Shaping a minibinder against FliE

The target is a Thermoplasmatota archaeon sequence annotated as flagellar hook-basal body complex protein FliE: MMLILLAGMPGAGKEEFLKIARKEEYDIVRMGDVVRRRAEKKGISEKDIGTFANREREEHHGGIWADRTLSVLKEDRTVIDGIRSQSEVSIFKSELDREANIVAIHASPETRFERLKERGREDLPQTWEEFRDRDKRELDWGLGKVIARADHMIVNEGSLKEMHEKSRELLEKLELEYEDD

The starting binder is a 64-residue miniprotein: MSLRGFSRAERRAIIEFFELRAVLEVLELAGDGSLDADSYDDLEDEAIRRLNRFRAAVRRVRRQ

Predicted structure:
């Protein structure tokens, strides 16, 4: 199985990588959707999903959502979006016959903030302070270490075309390495 | 860029060069506060590991 664990700070451009992976026929599994599906089955409202996710971690273990994500993997080539911690990475790596590939998408805080502002959505940070608070929460969960220890990194500071080209090139490289193994 | 005209050792060295370049780009951005301090330290260690991988790959090409 070819598994890509996709990580990045908010606004880094993970969706652009995912667009290219979809074109290359990778299956996309979002950990947040696994949480939502389980919450929906239990009749938990959307506003309570975060509390539910945390309660499940406390009642089972810190990596429970990685375990549950593994149980729904269907395709030989899959990208898992929403990795936040080394605990999750460790579970994916320990449960698979082949190494998972950690791919980090990164951009400066200023670039990421401007991209989030340009989207104009009410659920996204509108001020630098809100943005910094969101970033701090992600770093407190351990996302910075996932990024720093990633197997592959794409810096997304340039054009959309450059980001798509880098994404394509990375996928081609991973396929070559997968075939050589 | 096509890697088909290169030997296996040459392809490995080219790949390791681009992996090293990527981590150095992230490290440059991290100097502006994009990551927490512990993660910055991890990234420095990762850069050293990738540098050593690249040097090893170049040595293999030279032994061809």
């Amino acid at each position: 199985m070819m598994l890509i664990l996709l990580a990045g700070m908010p606004g880094a451009g993970k969706e652009e990588f995912l667009k290219i992976a979809r074109k290359e026929e990778y299956d996309i599994v979002r950990m947040g959707d696994v949480v939502r599906r389980r919450a929906e089955k239990k009749g938990i409202s959307e506003k309570d999903i975060g509390t539910f996710a945390n309660r499940e971690r406390e009642e089972h273990h810190g990596g429970i959502w990685a375990d549950r994500t593994l149980s729904v993997l269907k395709e030989d080539r899959t990208v898992i979006d929403g990795i936040r911690s080394q605990s999750e990475v460790s579970i994916f790596k320990s449960e698979l016959d082949r190494e998972a590939n950690i791919v980090a998408i990164h951009a400066s805080p200023e670039t990421r903030f401007e991209r989030l502002k340009e989207r104009g959505r009410e659920d996204l940070p509108q001020t630098w302070e809100e943005f910094r608070d969101r970033d701090k929460r992600e770093l407190d969960w351990g996302l910075g270490k996932v990024i720093a220890r990633a197997d592959h990194m794409i810096v997304n500071e340039g054009s959309l075309k450059e980001m798509h080209e880098k994404s394509r090139e990375l996928l081609e490289k991973l396929e070559l390495e997968y075939e050589d193994d | 860029m096509s890697l088909r005209g290169f030997s296996r050792a040459e392809r490995r060295a080219i790949i390791e060069f681009f992996e090293l370049r990527a981590v150095l780009e992230v490290l440059e951005l991290a100097g502006d506060g994009s990551l927490d301090a512990d993660s910055y330290d991890d990234l420095e260690d990762e850069a050293i590991r990738r540098l050593n991988r690249f040097r090893a790959a170049v040595r293999r090409v030279r032994r061809q």

The site centres on target strands carrying His106, Met153 and Val155, flanked by helices bearing Lys145 and Lys173. The binder's first helix lies across the strands, a loop passes Pro109, and its second helix follows the stretch from Gly144 to Asp151. Residues numbered above 100 always belong to the target, and mutations are always in the binder.

All structures and mutation effects here come from computational prediction, not measurement. Each variant is built on, and compared with, the best design so far, called the incumbent.

If D42E goes into the binder, is the complex more or less stable? Less stable, by prediction. Asp42, in the second helix, forms a salt bridge with target Lys145. The longer glutamate keeps it and also reaches Arg149, but binder Leu35 comes off His106. That lost packing may outweigh the new charge pair.

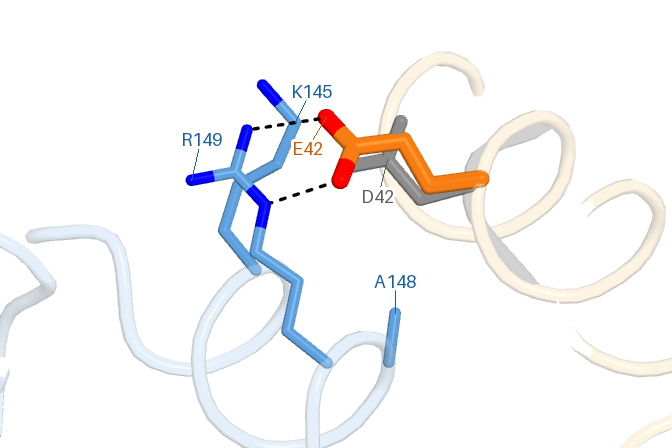
D42E beside target Lys145 and Arg149, with the old side chain gray, the new one orange and target residues blue. The close-ups each come from a single predicted structure, whose polar contacts are dashed; a bond that most other predictions lack is treated as absent in the text.

If I introduce L29R together with D42E, does binding go down? Yes, it is predicted to drop. Binder Leu29 rests against His106, Ala107, Val155 and Glu157, whereas arginine keeps only the latter pair. Glu42 again bridges to Lys145 and Arg149. Since D42E is unfavorable alone, the arginine cannot be assigned the blame.

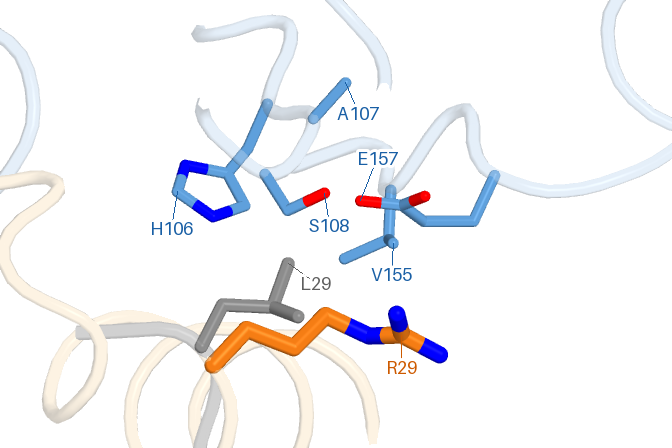
L29R with target His106, Ala107, Val155 and Glu157.

What should we expect from S34L and L43W? Binding is likely much impaired. In the incumbent, Ser34 hydrogen bonds from the loop to His106, and Leu43 sits against Ala148 and Met153. The variant cannot be placed reliably, so its contacts are unknown. Losing the hydroxyl or crowding the second helix with tryptophan could each be responsible.

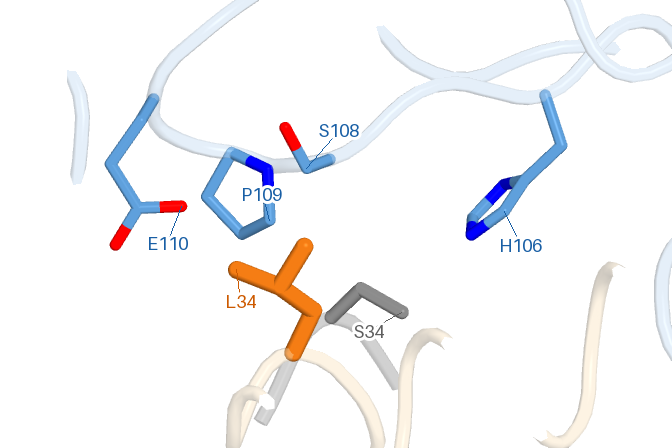
S34L laid onto the earlier design's pose, near target His106 and Pro109.

Would R12Y, I15N and E46F make the complex more or less stable? Far less stable, the prediction says, with no dependable binding arrangement. The mutations remove the charge that binder Arg12 offers Glu177, make a polar residue of the isoleucine lying against Lys173, and put a large ring where Glu46 only grazes Ala148, Ala150 and Met153. Their effects cannot be separated.

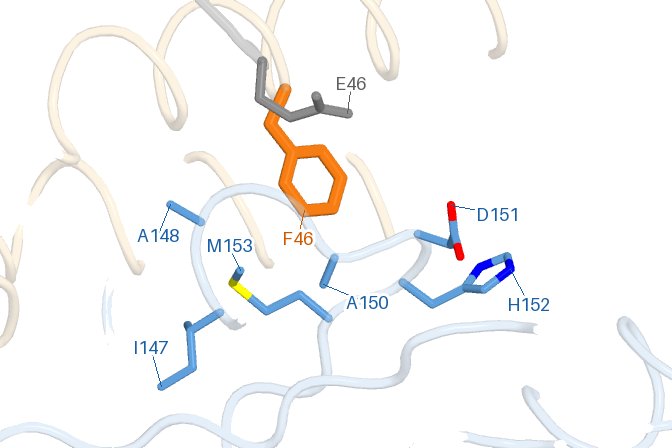
E46F near target Ala148, Ala150 and Met153.

Does binding fall with R12Y, V26W and S34M? Yes, predicted binding falls sharply, and the binder's position becomes uncertain. Tyrosine cannot reproduce Arg12's salt bridge to Glu177, and methionine lacks the hydroxyl Ser34 offers His106. Tryptophan may also be too bulky where binder Val26 meets His106 and Met153.

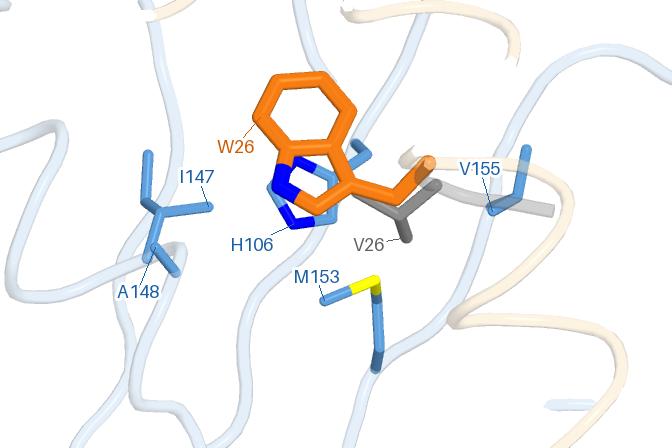
V26W with target His106, Met153 and Val155.

How should A22E with S34T compare with the incumbent? Binding is likely impaired. Binder Ala22 touches Met153, and glutamate adds packing against Ile154 and Val155, a hydrogen bond to the Val155 backbone and a salt bridge to Lys166. In the binder's loop, however, Thr34 contacts His106 without serine's hydrogen bond, and Leu35 leaves that histidine. Those losses may matter more than the gains, but neither mutation is isolated.

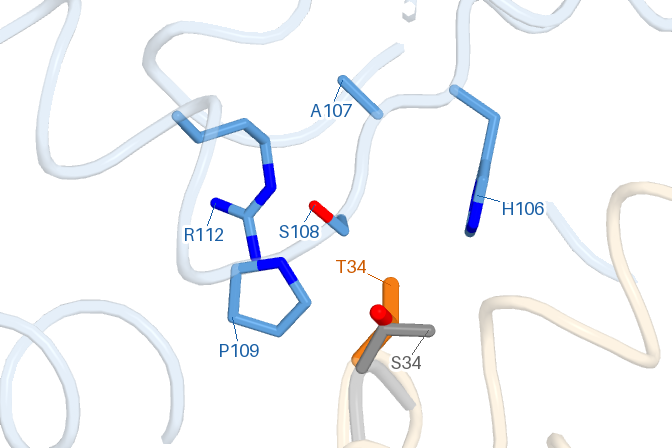
S34T beside target His106 and Pro109.

With V26L and D32N, is the complex more or less stable? It is predicted to be more stable, and this variant replaces the starting design as incumbent. Leu26 keeps valine's contacts with His106 and Met153 and extends to Val155, while binder Glu25 gains a salt bridge to Lys166. Loop position 32 has no lasting target contact before or after. Fuller coverage of the hydrophobic strand surface is the plausible explanation, though Asn32 could contribute indirectly.

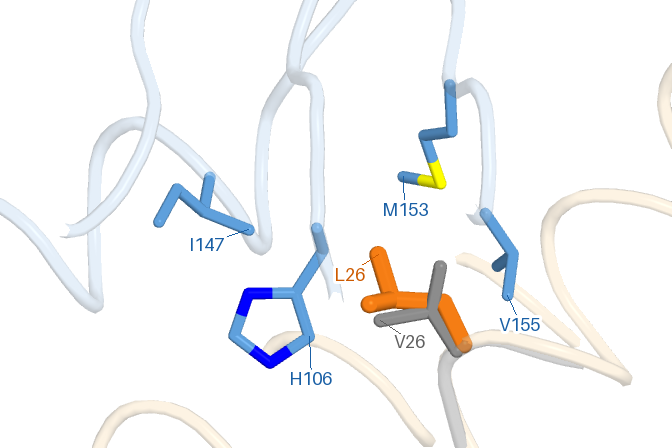
V26L with target His106, Met153 and Val155.

If I now add E19N, L29R and E46N, does binding go down? No, it is predicted to rise, and all three carry forward. Where binder Glu46 only brushes the target, Asn46 hydrogen bonds to the backbone of Ala148 and Ala150. An amide can donate to backbone carbonyls, which a charged carboxylate cannot. Asn19 keeps a hydrogen bond to His152 and swaps the Lys173 salt bridge for a hydrogen bond.

Arg29 retains only Val155 from leucine's partners, and binder Ser34 and Leu35 let go of His106. The new hydrogen bonds may compensate, and the loop's hold on that histidine is evidently dispensable here.

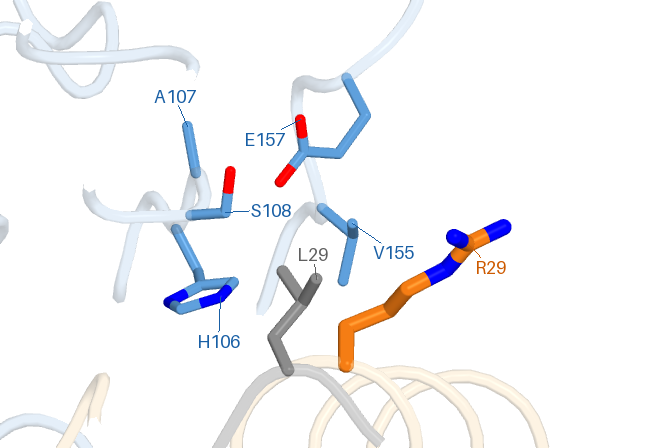
L29R near target His106, Val155 and Glu157.

What is the outlook for R8K, D42Q and R50E? Binding is likely much weaker than the incumbent's. Lys8 preserves arginine's contacts with Asp180. But the incumbent's Asp42 now pairs with both Lys145 and Arg149, and neutral glutamine merely leans on them. Glu50 loses arginine's hydrogen bond to the Asp151 backbone and brings a negative charge near that acidic residue. The two second-helix changes are the likelier causes.

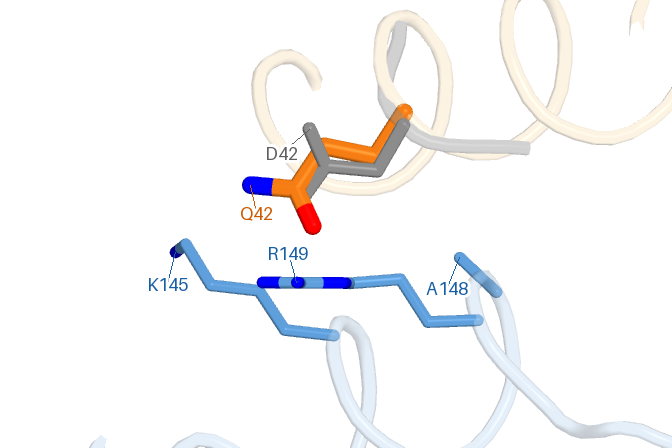
D42Q beside target Lys145 and Arg149.

If A22D goes in alone, is the complex more or less stable? More stable in the prediction, making this the new incumbent. Asp22 keeps alanine's contact with Met153 and adds a salt bridge to Lys173, while binder Arg29 picks up Glu157. The aspartate probably helps by giving Lys173 an acidic partner again, a role left vacant by E19N.

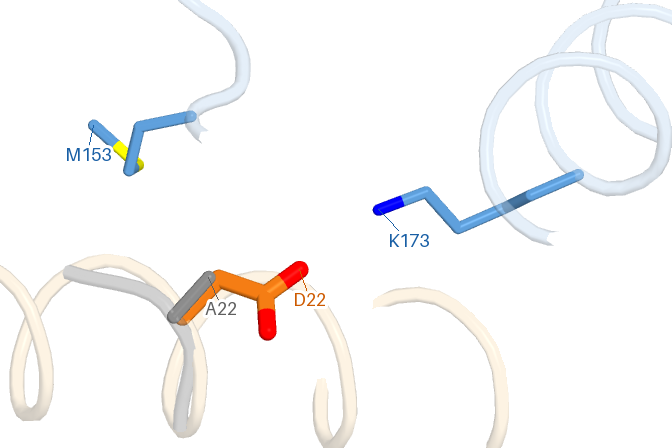
A22D with target Met153 and Lys173.

Do R29A and R50S lower binding? Yes, the computed drop is large. Ala29 still touches Val155 but no longer reaches Glu157, and Ser50 appears too short for arginine's hydrogen bond to the Asp151 backbone. The binder's loop also loses the bond from the Gly33 backbone to Arg132. Either shortened side chain could account for the result.

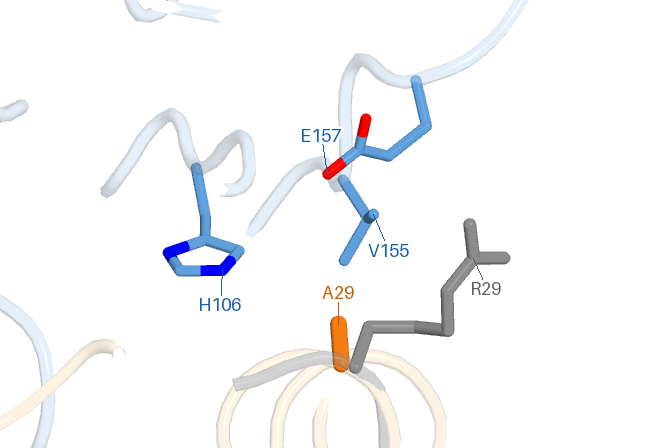
R29A near target His106, Val155 and Glu157.

Where should L3Q with R50Q stand relative to the incumbent? Binding is likely comparable, so the incumbent stays. Gln3 lies against Leu176 just as leucine does, and Gln50 maintains the hydrogen bond to the Asp151 backbone. This suggests that binder position 50 needs a donor with enough reach more than it needs a positive charge.

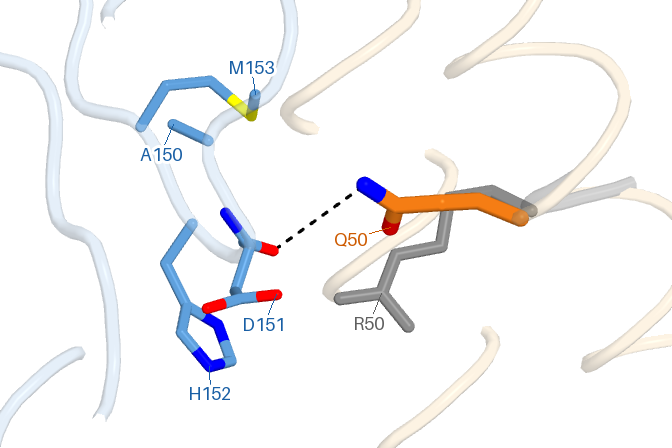
R50Q beside target Ala150, Asp151 and His152.

Would R12K, L26I and N46Y leave the complex more or less stable? Much less stable, as modelled, with no trustworthy placement to inspect. Lysine retains the charge binder Arg12 presents to Glu177, but is shorter. Isoleucine branches nearer the backbone than Leu26 and may fit the strands poorly, while tyrosine is unlikely to copy Asn46's bonds to Ala148 and Ala150. Any of these might contribute.

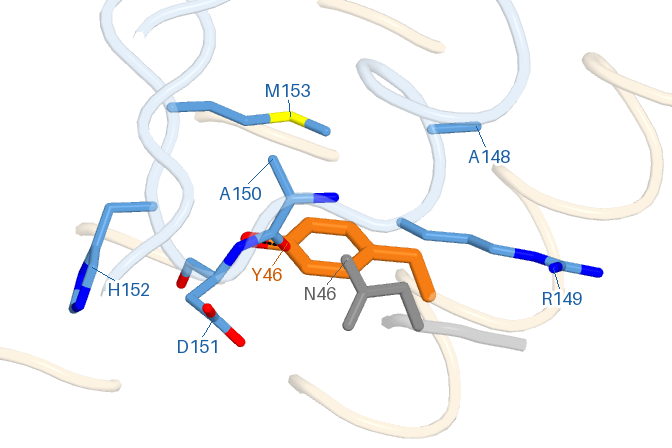
N46Y with target Ala148, Arg149 and Ala150.

If I introduce D22L, L26M and S34P, does binding go down? Yes, it is expected to drop steeply. Leu22 gives up the Lys173 salt bridge and scarcely reaches Met153, and binder Asn19 loses its bond to the same lysine. Met26 keeps leucine's partners. Pro34, replacing a loosely engaged serine, contacts the target's Met9, while binder Gly33 parts from Arg132. Lost polar contacts at Lys173 and a reshaped loop are both plausible causes.

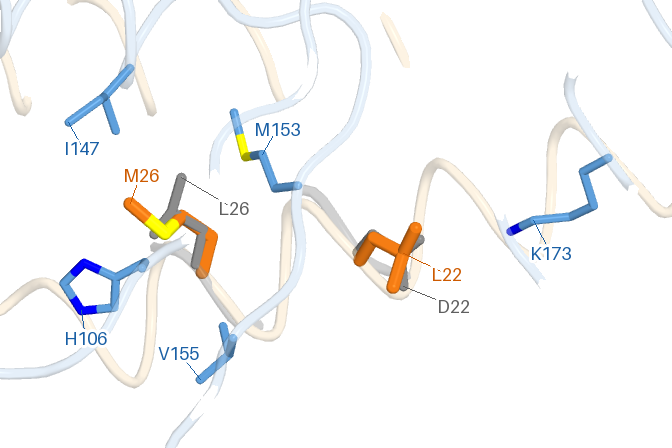
L26M and D22L with target His106, Met153, Val155 and Lys173.

What can we expect of V23L, E25I and R29F? Binding is likely far weaker. Leu23 meets Met153 as valine does. Ile25 stays on Val155 but forfeits the salt bridge to Lys166, and Phe29 leaves Val155 and Glu157 for a glancing contact with His106. Together, these changes seem to sacrifice the first helix's charge pairing without buying useful packing.

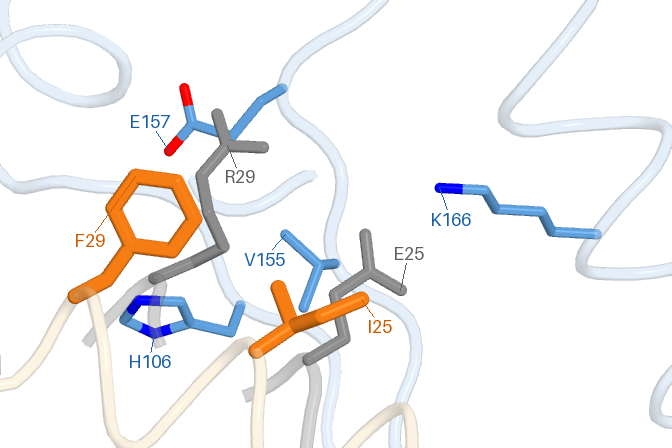
R29F and E25I near target His106, Val155, Glu157 and Lys166.

With M1I and R50L, is the complex more or less stable? Far less stable by prediction, and no convincing arrangement emerges. Binder Met1 only skims Glu172, whereas Arg50 bonds to the Asp151 backbone, something a leucine side chain cannot do. Position 50 is the stronger suspect, although it never changes alone.

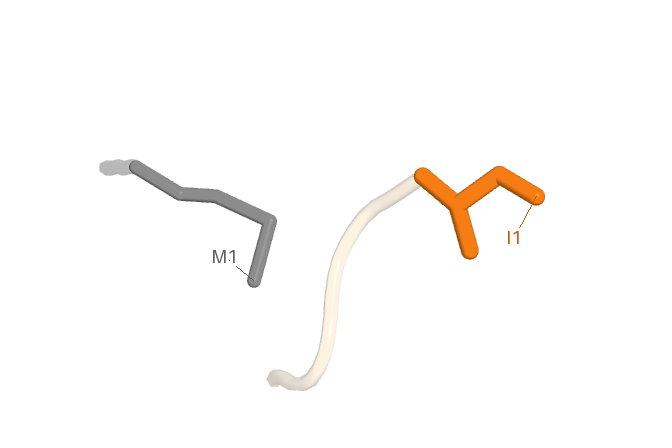
M1I laid onto the earlier design's pose, with no target residue close enough to draw.

The best design overall is the incumbent established by A22D, which also carries E19N, V26L, L29R, D32N and E46N. It is predicted to bind far better than the starting design, through a confidently modelled interface.

Its sequence is: MSLRGFSRAERRAIIEFFNLRDVLELLERAGNGSLDADSYDDLEDNAIRRLNRFRAAVRRVRRQ

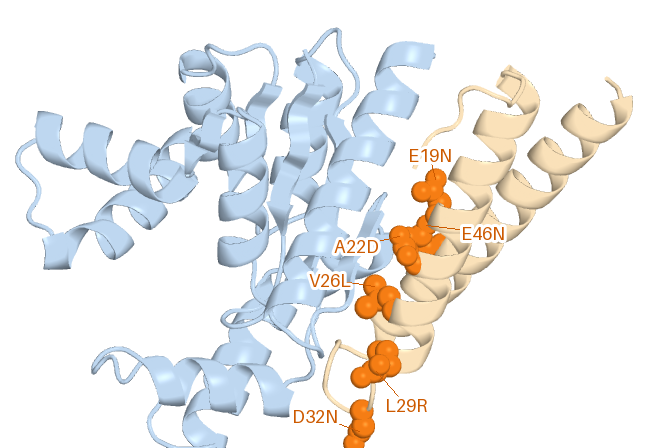
The whole final complex, with the target pale blue, the binder pale orange and side chains that differ from the start as orange spheres.

Against this target, the predictions favor moderately sized hydrophobic side chains surrounded by well-placed polar ones. Binder Val23 and Leu26 cover Met153, with Leu26 also spanning His106 and Val155, while Leu35 and Leu43 meet Ile147 and Ala148. Around them, acids face the target's basic residues: Asp22 to Lys173, Glu25 to Lys166, and Asp42 to Lys145 and Arg149. Binder Asn19 also engages Lys173, Arg12 pairs with Glu177, and Arg29 lies along Val155 and Glu157. The target backbone from Ala148 to Asp151 suits hydrogen bond donors, with asparagine at binder position 46 and arginine or glutamine at 50.

The predictions disfavor glutamate at 42, even though it adds a contact. With less certainty, because the mutations come in groups, they also argue against aromatics at binder positions 12, 26, 29, 43 and 46, replacing Ser34, neutralizing the acids at 22, 25 and 42, and any residue at 50 that cannot reach the target backbone with a hydrogen bond.